The target was a bacterial transposase IS200-like domain-containing protein.

Target sequence: MRYPKTIRRPDKAEYADVERCFHLTIRAHPEVHRFAPAVAEAVWRSVLQQRDLPHVELHAACLMPDHLHLLVSPRERDIIAFVRTWKSWTTRLAREAGHALPLWQPGMWDRTCRDEADFEVTATYIVQNPVVAGLVDDASQWPHTWAFWMESRGSAPASWP

Starting minibinder sequence: MEALSADDLSPEEVREAYKLYFEWAFENGADPDGDQSPEEVAAIIRAIEILLASLPDNLAGFREVLERNLARLRAR

Predicted complex (target, then binder):
Amino acid sequence: MRYPKTIRRPDKAEYADVERCFHLTIRAHPEVHRFAPAVAEAVWRSVLQQRDLPHVELHAACLMPDHLHLLVSPRERDIIAFVRTWKSWTTRLAREAGHALPLWQPGMWDRTCRDEADFEVTATYIVQNPVVAGLVDDASQWPHTWAFWMESRGSAPASWP
Amino acid sequence: MEALSADDLSPEEVREAYKLYFEWAFENGADPDGDQSPEEVAAIIRAIEILLASLPDNLAGFREVLERNLARLRAR
Repeated sequence: MRYPKTIRRPDKAEYADVERCFHLTIRAHPEVHRFAPAVAEAVWRSVLQQRDLPHVELHAACLMPDHLHLLVSPRERDIIAFVRTWKSWTTRLAREAGHALPLWQPGMWDRTCRDEADFEVTATYIVQNPVVAGLVDDASQWPHTWAFWMESRGSAPASWP
Repeated sequence: MEALSADDLSPEEVREAYKLYFEWAFENGADPDGDQSPEEVAAIIRAIEILLASLPDNLAGFREVLERNLARLRAR
């Protein structure tokens, strides 16, 4: 993984570069306030399914009560196409779970990781978000957090019942 | 680098260490040469020590960053 020494915003081609890792923050629509439990579960299941799909490579994720963190690399889809399609899909799932309003804010916050250390720092930040927010004492207690090191030997399917 | 065993740390200590470290990282770039008071430097040093004791073994890149920042902060 190679990055410029100075931080710059990605151009359009970089969103397709399979060697880049992107930290994405996708916020719930203001009218959601907090995801209802059934909606959160449907969204989270869809996040974990990306581990088995060729769209992007998922490295870490955390669904907070009002936003989602992802650490992903593009694969068959560039990051822009992935986010657009995934938002549309999860809005549909939320509707089926009883949420009739827009689910997500337009756009997203995004940043590329500069190097392997930045990638690991970012993945740790994502996983530990519920701990830092005071929602749980340990990341293993949060049902909607995952990173590549937490299930490395288990590459387990979405571990939900 | 000298660190406490994870078994010697309470969940509250680990939580506060992660919070302090990431607040520092995102507000100041985790710059060990930045403009921090002596009290802030001491708190950041303690947070790094706690993180080093609790960090998963397979995050060698993050461990190296923590160790480098710790050495720089201790030298101040």

The structures and binding effects described here may be plausible, but all were computed and none was measured.

## Mutant 1: R15N

R15, on the binder's first helix, lay against the target's V131 and formed a salt bridge with its D137. R15N was predicted to leave the binder weaker, so the starting sequence remained the working design.

The mutant could not be placed reliably on the target. Asparagine is short and neutral, so it probably lost both the charge pairing and the long stem that had rested on the valine.

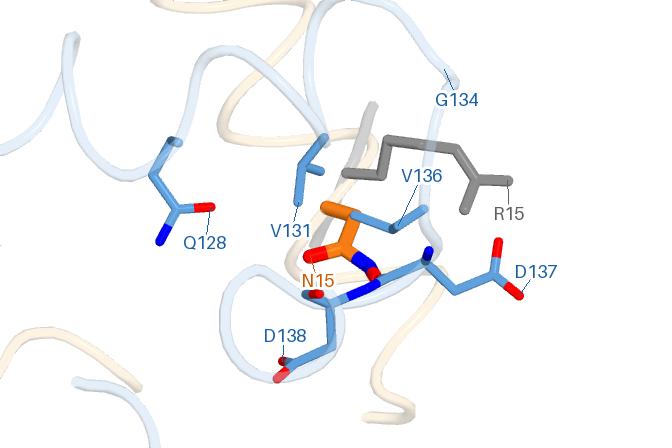
R15N near the target's V131 and D137, with the old side chain in gray, the new one in orange and target residues in blue. Only one of the repeated predictions is pictured each time, with dashes for its possible hydrogen bonds; the discussion ignores those that don't recur across predictions.

## Mutant 2: Y18T

Y18, a turn further along the same helix, rested on the target's T124 and Q128. Y18T was expected to make the binder less potent than the working design, and was dropped.

No dependable binding position emerged. Threonine probably could not span the gap that the ring had filled, and its branching close to the backbone also suits a helix poorly.

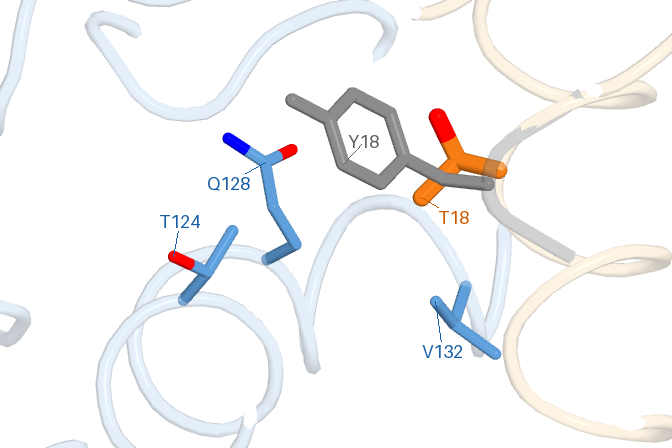
Y18T beside the target's T124, Q128 and V132.

## Mutant 3: L59F/F62L

The binder's L59, in the loop before its third helix, touched the target's E120 and W149. F62, on that helix, covered the target's V121 and T124, and its backbone hydrogen-bonded to E120. Once L59F/F62L was made, the modelled interaction was badly undermined, and neither swap was kept.

The arrangement of the complex became uncertain. Both positions stayed hydrophobic, which suggests that shape mattered too, although either swap could have been responsible.

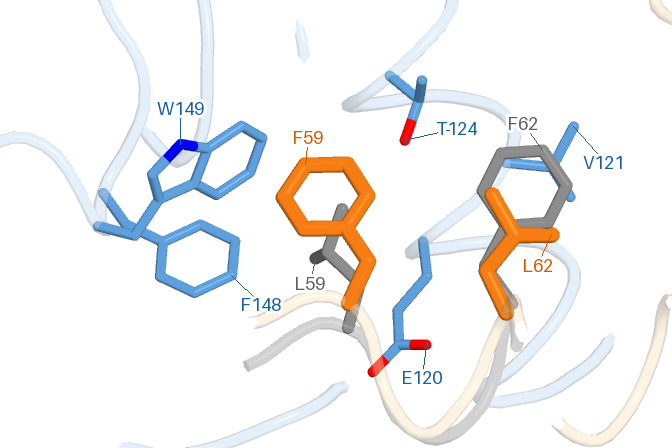
L59F/F62L with the target's E120, V121, T124 and W149.

## Mutant 4: K19Y/F22L/A60L

On the binder's first helix, K19 touched the target's V132, while F22 lay across its V121, T124 and Y125. The backbone of the binder's A60 hydrogen-bonded to the target's E120. In the K19Y/F22L/A60L variant, the predicted hold on the target was much weaker, and the working design stood.

There was no trustworthy complex to inspect. Leucine may have covered the target's helix less fully than the ring of F22, but the other swaps could also have done harm.

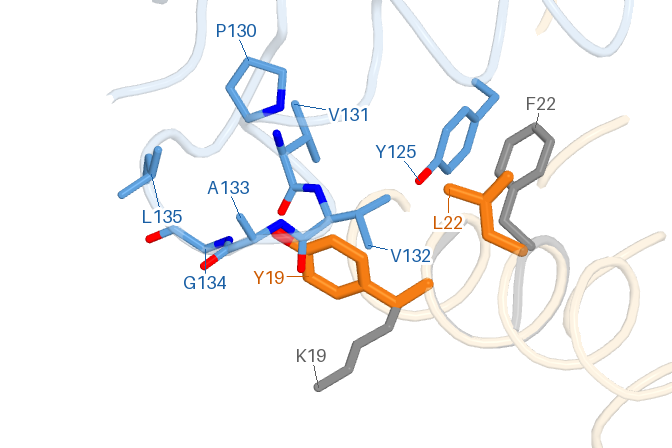
F22L and K19Y, overlaid on the working design's pose, near the target's Y125, V131 and V132.

## Mutant 5: R15K/F62H

These swaps altered the binder's R15, which met the target's V131 and D137, and its F62, whose ring sat on the target's V121 and T124. R15K/F62H was computed to be unfavorable for binding and was set aside.

The binder's placement was again unclear. Lysine retains a positive charge, whereas histidine puts polar atoms against a valine. That made F62H the likelier cause, without proving it.

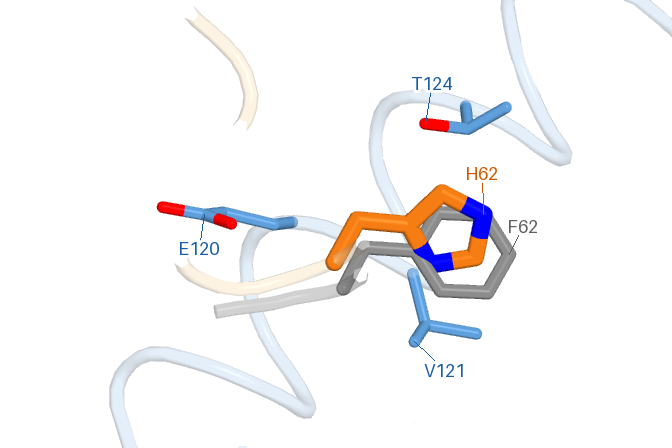
F62H, overlaid on the working design's pose, beside the target's E120, V121 and T124.

## Mutant 6: F62T

Here the binder's F62, the ring over the target's V121 and T124, was changed alone. F62T left a much weaker binder in the prediction and was discarded.

No well-defined complex remained. This time the loss could be assigned to position 62. Since its hydrogen bond to the target's E120 came from the backbone, which threonine also has, the missing hydrophobic ring was the more likely explanation.

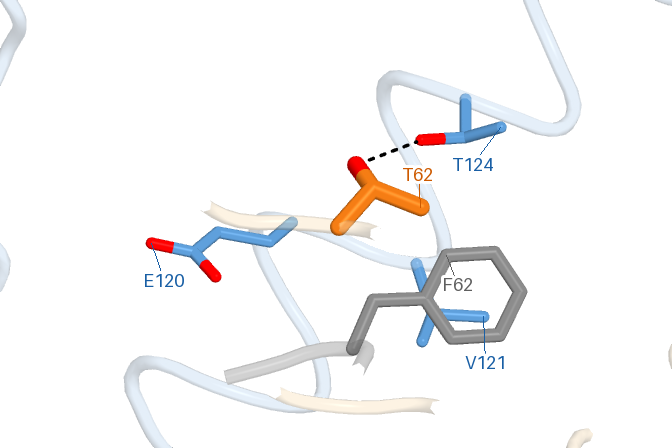
F62T facing the target's E120, V121 and T124.

## Mutant 7: R15K/E64R

The binder's R15 reached the target's V131 and D137, while E64, on its third helix, had no lasting contact with the target. R15K/E64R was predicted to render the binder more potent, and this mutant became the working design.

K15 still touched the target's V131 and kept the salt bridge with D137, now also lying against that aspartate. R64 made a new salt bridge with the target's E116. Reversing a negative charge near an acidic stretch of the target plausibly helped, though neither swap was tested alone.

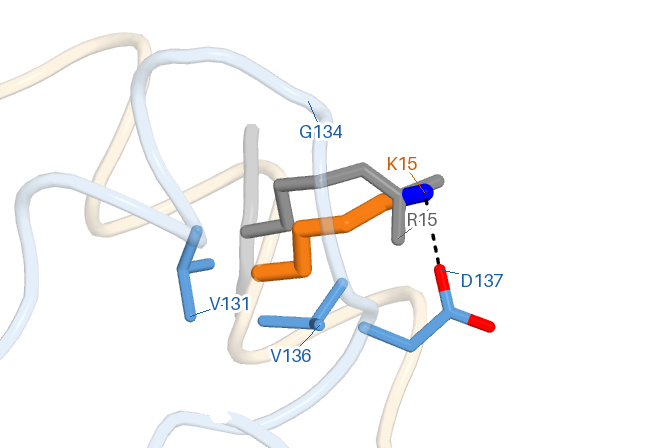
R15K near the target's V131 and D137.

## Mutant 8: L59K/V65Y

The binder's L59 leaned on the target's E120 and W149, and V65, on the third helix, only grazed its A117. Once L59K/V65Y was made, the predicted interaction was severely undermined, so the working design was unchanged.

The mutant found no convincing position. Lysine might have paired with the target's glutamate, but it offers a poorer hydrophobic surface for the tryptophan. Tyrosine may also have been too large for the space at position 65.

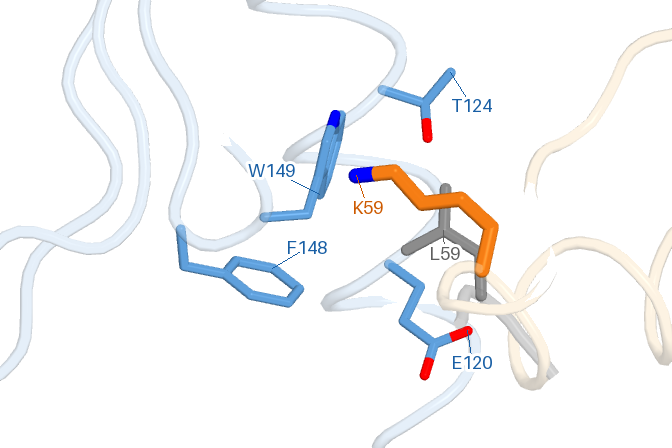
L59K, overlaid on the working design's pose, with the target's E120 and W149.

## Mutant 9: A25L/G61P/L73Y

The binder's A25, on the first helix, brushed the target's P4. On the third helix, G61 hydrogen-bonded through its backbone to the target's E120, and L73 had no regular target partner. In the A25L/G61P/L73Y variant, the computed hold was far weaker, and none of the swaps was retained.

The binding geometry was unresolved. Proline lacks the amide hydrogen needed to donate a backbone hydrogen bond, so G61P was a reasonable suspect, though the bulkier residues at 25 and 73 could have contributed.

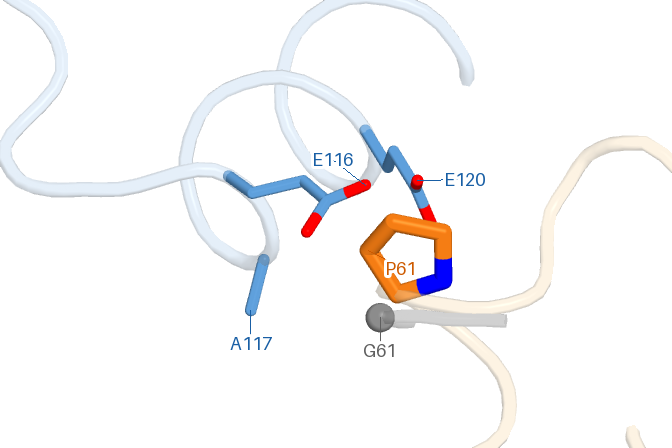
G61P, overlaid on the working design's pose, near the target's E116, A117 and E120.

## Mutant 10: F26Q/A60E/R64I

F26, on the binder's first helix, touched the target's M1 and R2. The backbone of the binder's A60 bonded to the target's E120, and R64 paired with its E116. F26Q/A60E/R64I was predicted to be strongly unfavorable for binding and was not carried forward.

No reliable complex was obtained. Each swap had a possible cost: the first removed an aromatic surface, the second put a negative charge near a target glutamate, and the third gave up a salt bridge.

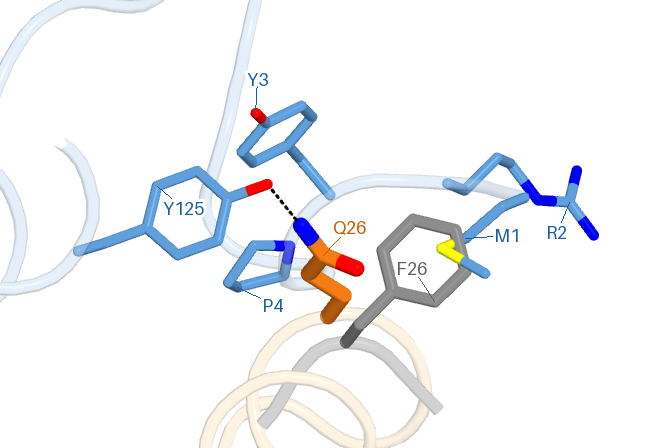
F26Q beside the target's M1, R2, P4 and Y125.

## Mutant 11: A30L

A30, in the loop after the binder's first helix, made no consistent contact with the target. A30L was predicted to leave a much stronger binder, and it joined the working design.

L30 reached the target's A117 and V121, and the binder shifted. Its Y21 and F26 now also met the target's V121, and its P11 settled against D137. The binder's E12 no longer sat close to that like-charged aspartate. In exchange, K15 lost its salt bridge to the target's D137, and F26 left the target's R2.

This lone swap probably worked by extending the hydrophobic cluster around the target's V121, which appeared to outweigh the lost charge pair.

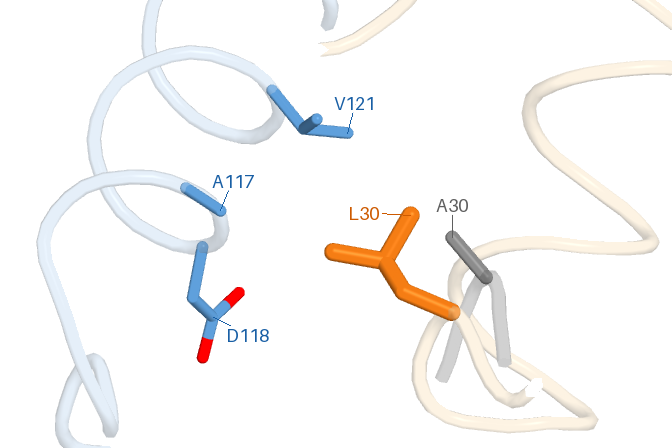
A30L with the target's A117, D118 and V121, with the old binder overlaid on the new pose.

## Mutant 12: S10T/K15R/L73F

The binder's K15 now rested on the target's V131. Neither S10, in the loop before the first helix, nor L73 had a persistent target contact. S10T/K15R/L73F was expected to render the binder more potent, and all three swaps entered the working design.

The restored R15 touched both V131 and V132 of the target. The binder's Y18 also gained a contact with V132, and its L30 one with D118. Arginine's greater reach may have improved the fit. T10 and F73 still had no steady target partner, so the contacts could not explain any part they played.

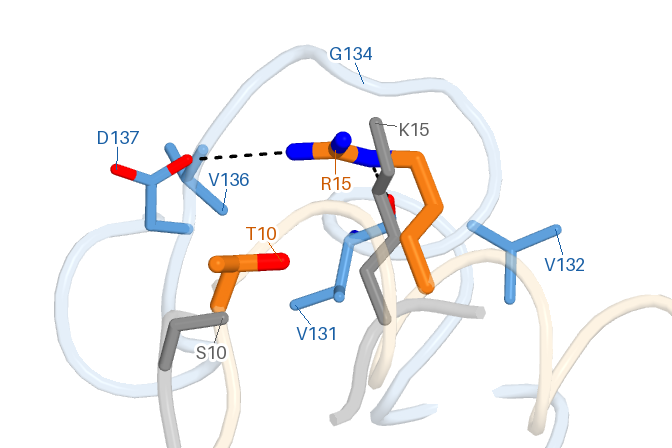
K15R and S10T near the target's V131, V132 and D137.

## Mutant 13: G61H

By this stage the binder's G61, near the start of the third helix, only skimmed the target's E120. Once G61H was made, the modelled interaction was greatly undermined, and glycine was kept.

The complex lost its clear arrangement, which so faint a contact did not readily explain. Histidine may have crowded the site, or the backbone may have needed glycine's flexibility. Either reading also fitted the earlier mutant containing G61P.

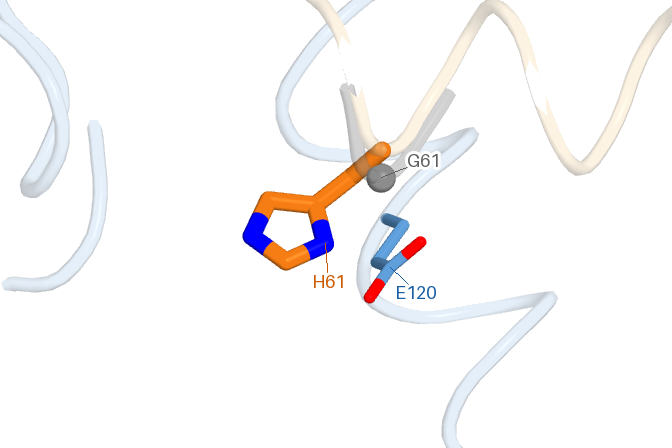
G61H next to the target's E120.

## Mutant 14: G29Q/N58F/F62E

In the binder's loops, G29 lightly touched the target's R114 and N58 lay against its W149. The binder's F62 still covered the target's V121 and T124. In the G29Q/N58F/F62E variant, the predicted hold was much weaker, and the swaps were abandoned.

No credible placement emerged. Glutamate would bring a negative charge onto a largely nonpolar patch beside the target's E120. That agreed with the other losses involving position 62, but did not clear the loop swaps.

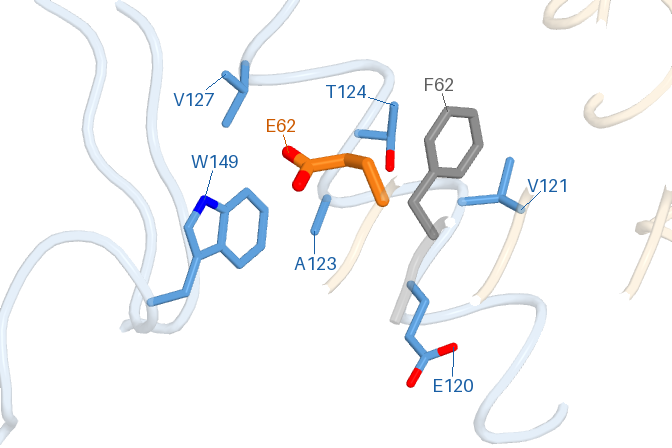
F62E among the target's E120, V121, T124 and W149.

## Mutant 15: P11K/K19Y/D31F

On the binder's first helix, P11 touched the target's D137 and K19 its V132. D31, in the following loop, had no stable target contact. P11K/K19Y/D31F was computed to be highly unfavorable for binding, and the working design stayed as it was.

The binder moved. Y19 kept the contact with the target's V132 and F31 reached D118, but K11 found no lasting partner, despite a charge that could have suited D137. The binder's Y18, Y21 and F26 lost their contacts with the target's V132, V121 and R111, respectively. Displacing these rings probably cost more than the new contact supplied, though no single swap could be blamed.

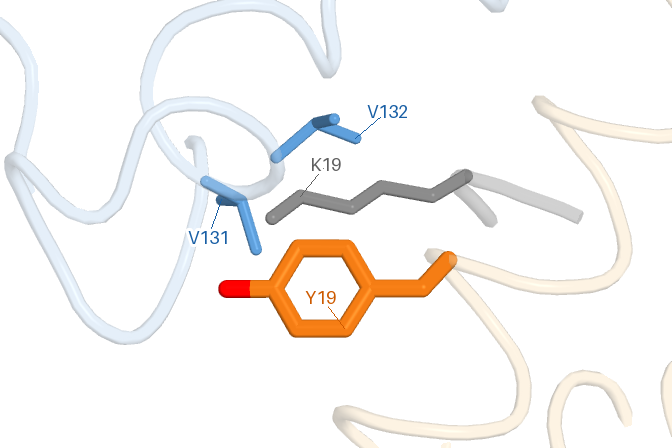
K19Y beside the target's V131 and V132.

## Mutant 16: P11S/K19R/L30D

The binder's P11 and K19 touched the target's D137 and V132, respectively, while L30 nestled against its A117, D118 and V121. P11S/K19R/L30D left a far weaker binder in the prediction and was not adopted.

Its position on the target could not be established. Aspartate at 30 would remove hydrophobic bulk and face the target's negatively charged D118, making it a likely contributor, although it was not isolated.

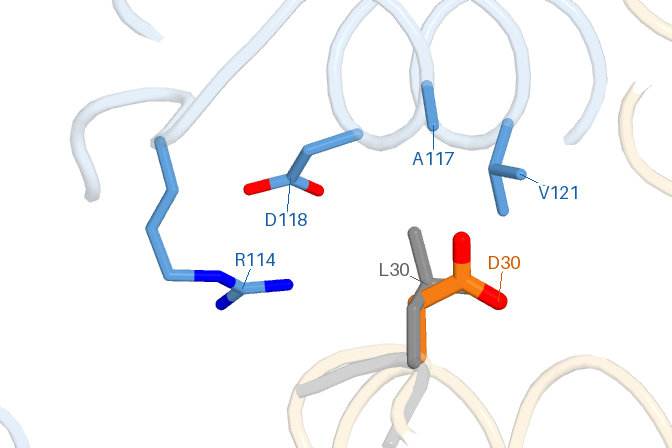
L30D, overlaid on the working design's pose, near the target's A117, D118 and V121.

## What the predictions favored

The best design was mutant 12, which carried S10T/A30L/E64R/L73F, with position 15 back to arginine. It was predicted to bind much better than the start, through a confidently modelled interface.

Final sequence: MEALSADDLTPEEVREAYKLYFEWAFENGLDPDGDQSPEEVAAIIRAIEILLASLPDNLAGFRRVLERNLARFRAR

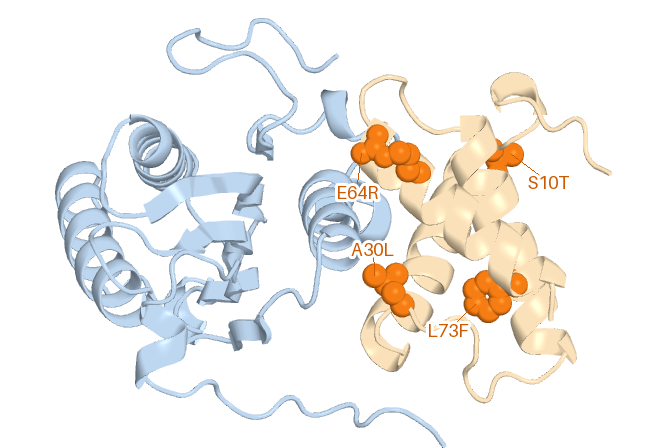
The final complex, with the target in pale blue, the binder in pale orange and side chains that differ from the start as orange spheres.

The predictions favored hydrophobic coverage of the target's helical surface around V121, supplied by the binder's Y21, F22, F26, L30, F62 and V65. Single swaps gave the clearest support to leucine at 30 and a large nonpolar ring at 62.

Further along, the models preferred an aromatic residue at binder position 18, against the target's Q128 and V132, and a long, positively charged one at 15, over V131 and V132. The binder's K19 also touched V132, its P11 met D137, and its N58 and L59 rested on W149, though none of these was tested alone. R64 arrived in an improved mutant, but its salt bridge was not among the final contacts.

The predictions argued against shortening the binder's side chains at 15, 18 or 62, and against replacing G61. More tentatively, because the evidence came from combined swaps, they disfavored removing the rings at 22 and 26 and placing acidic residues at 30, 60 or 62, near the target's D118 and E120.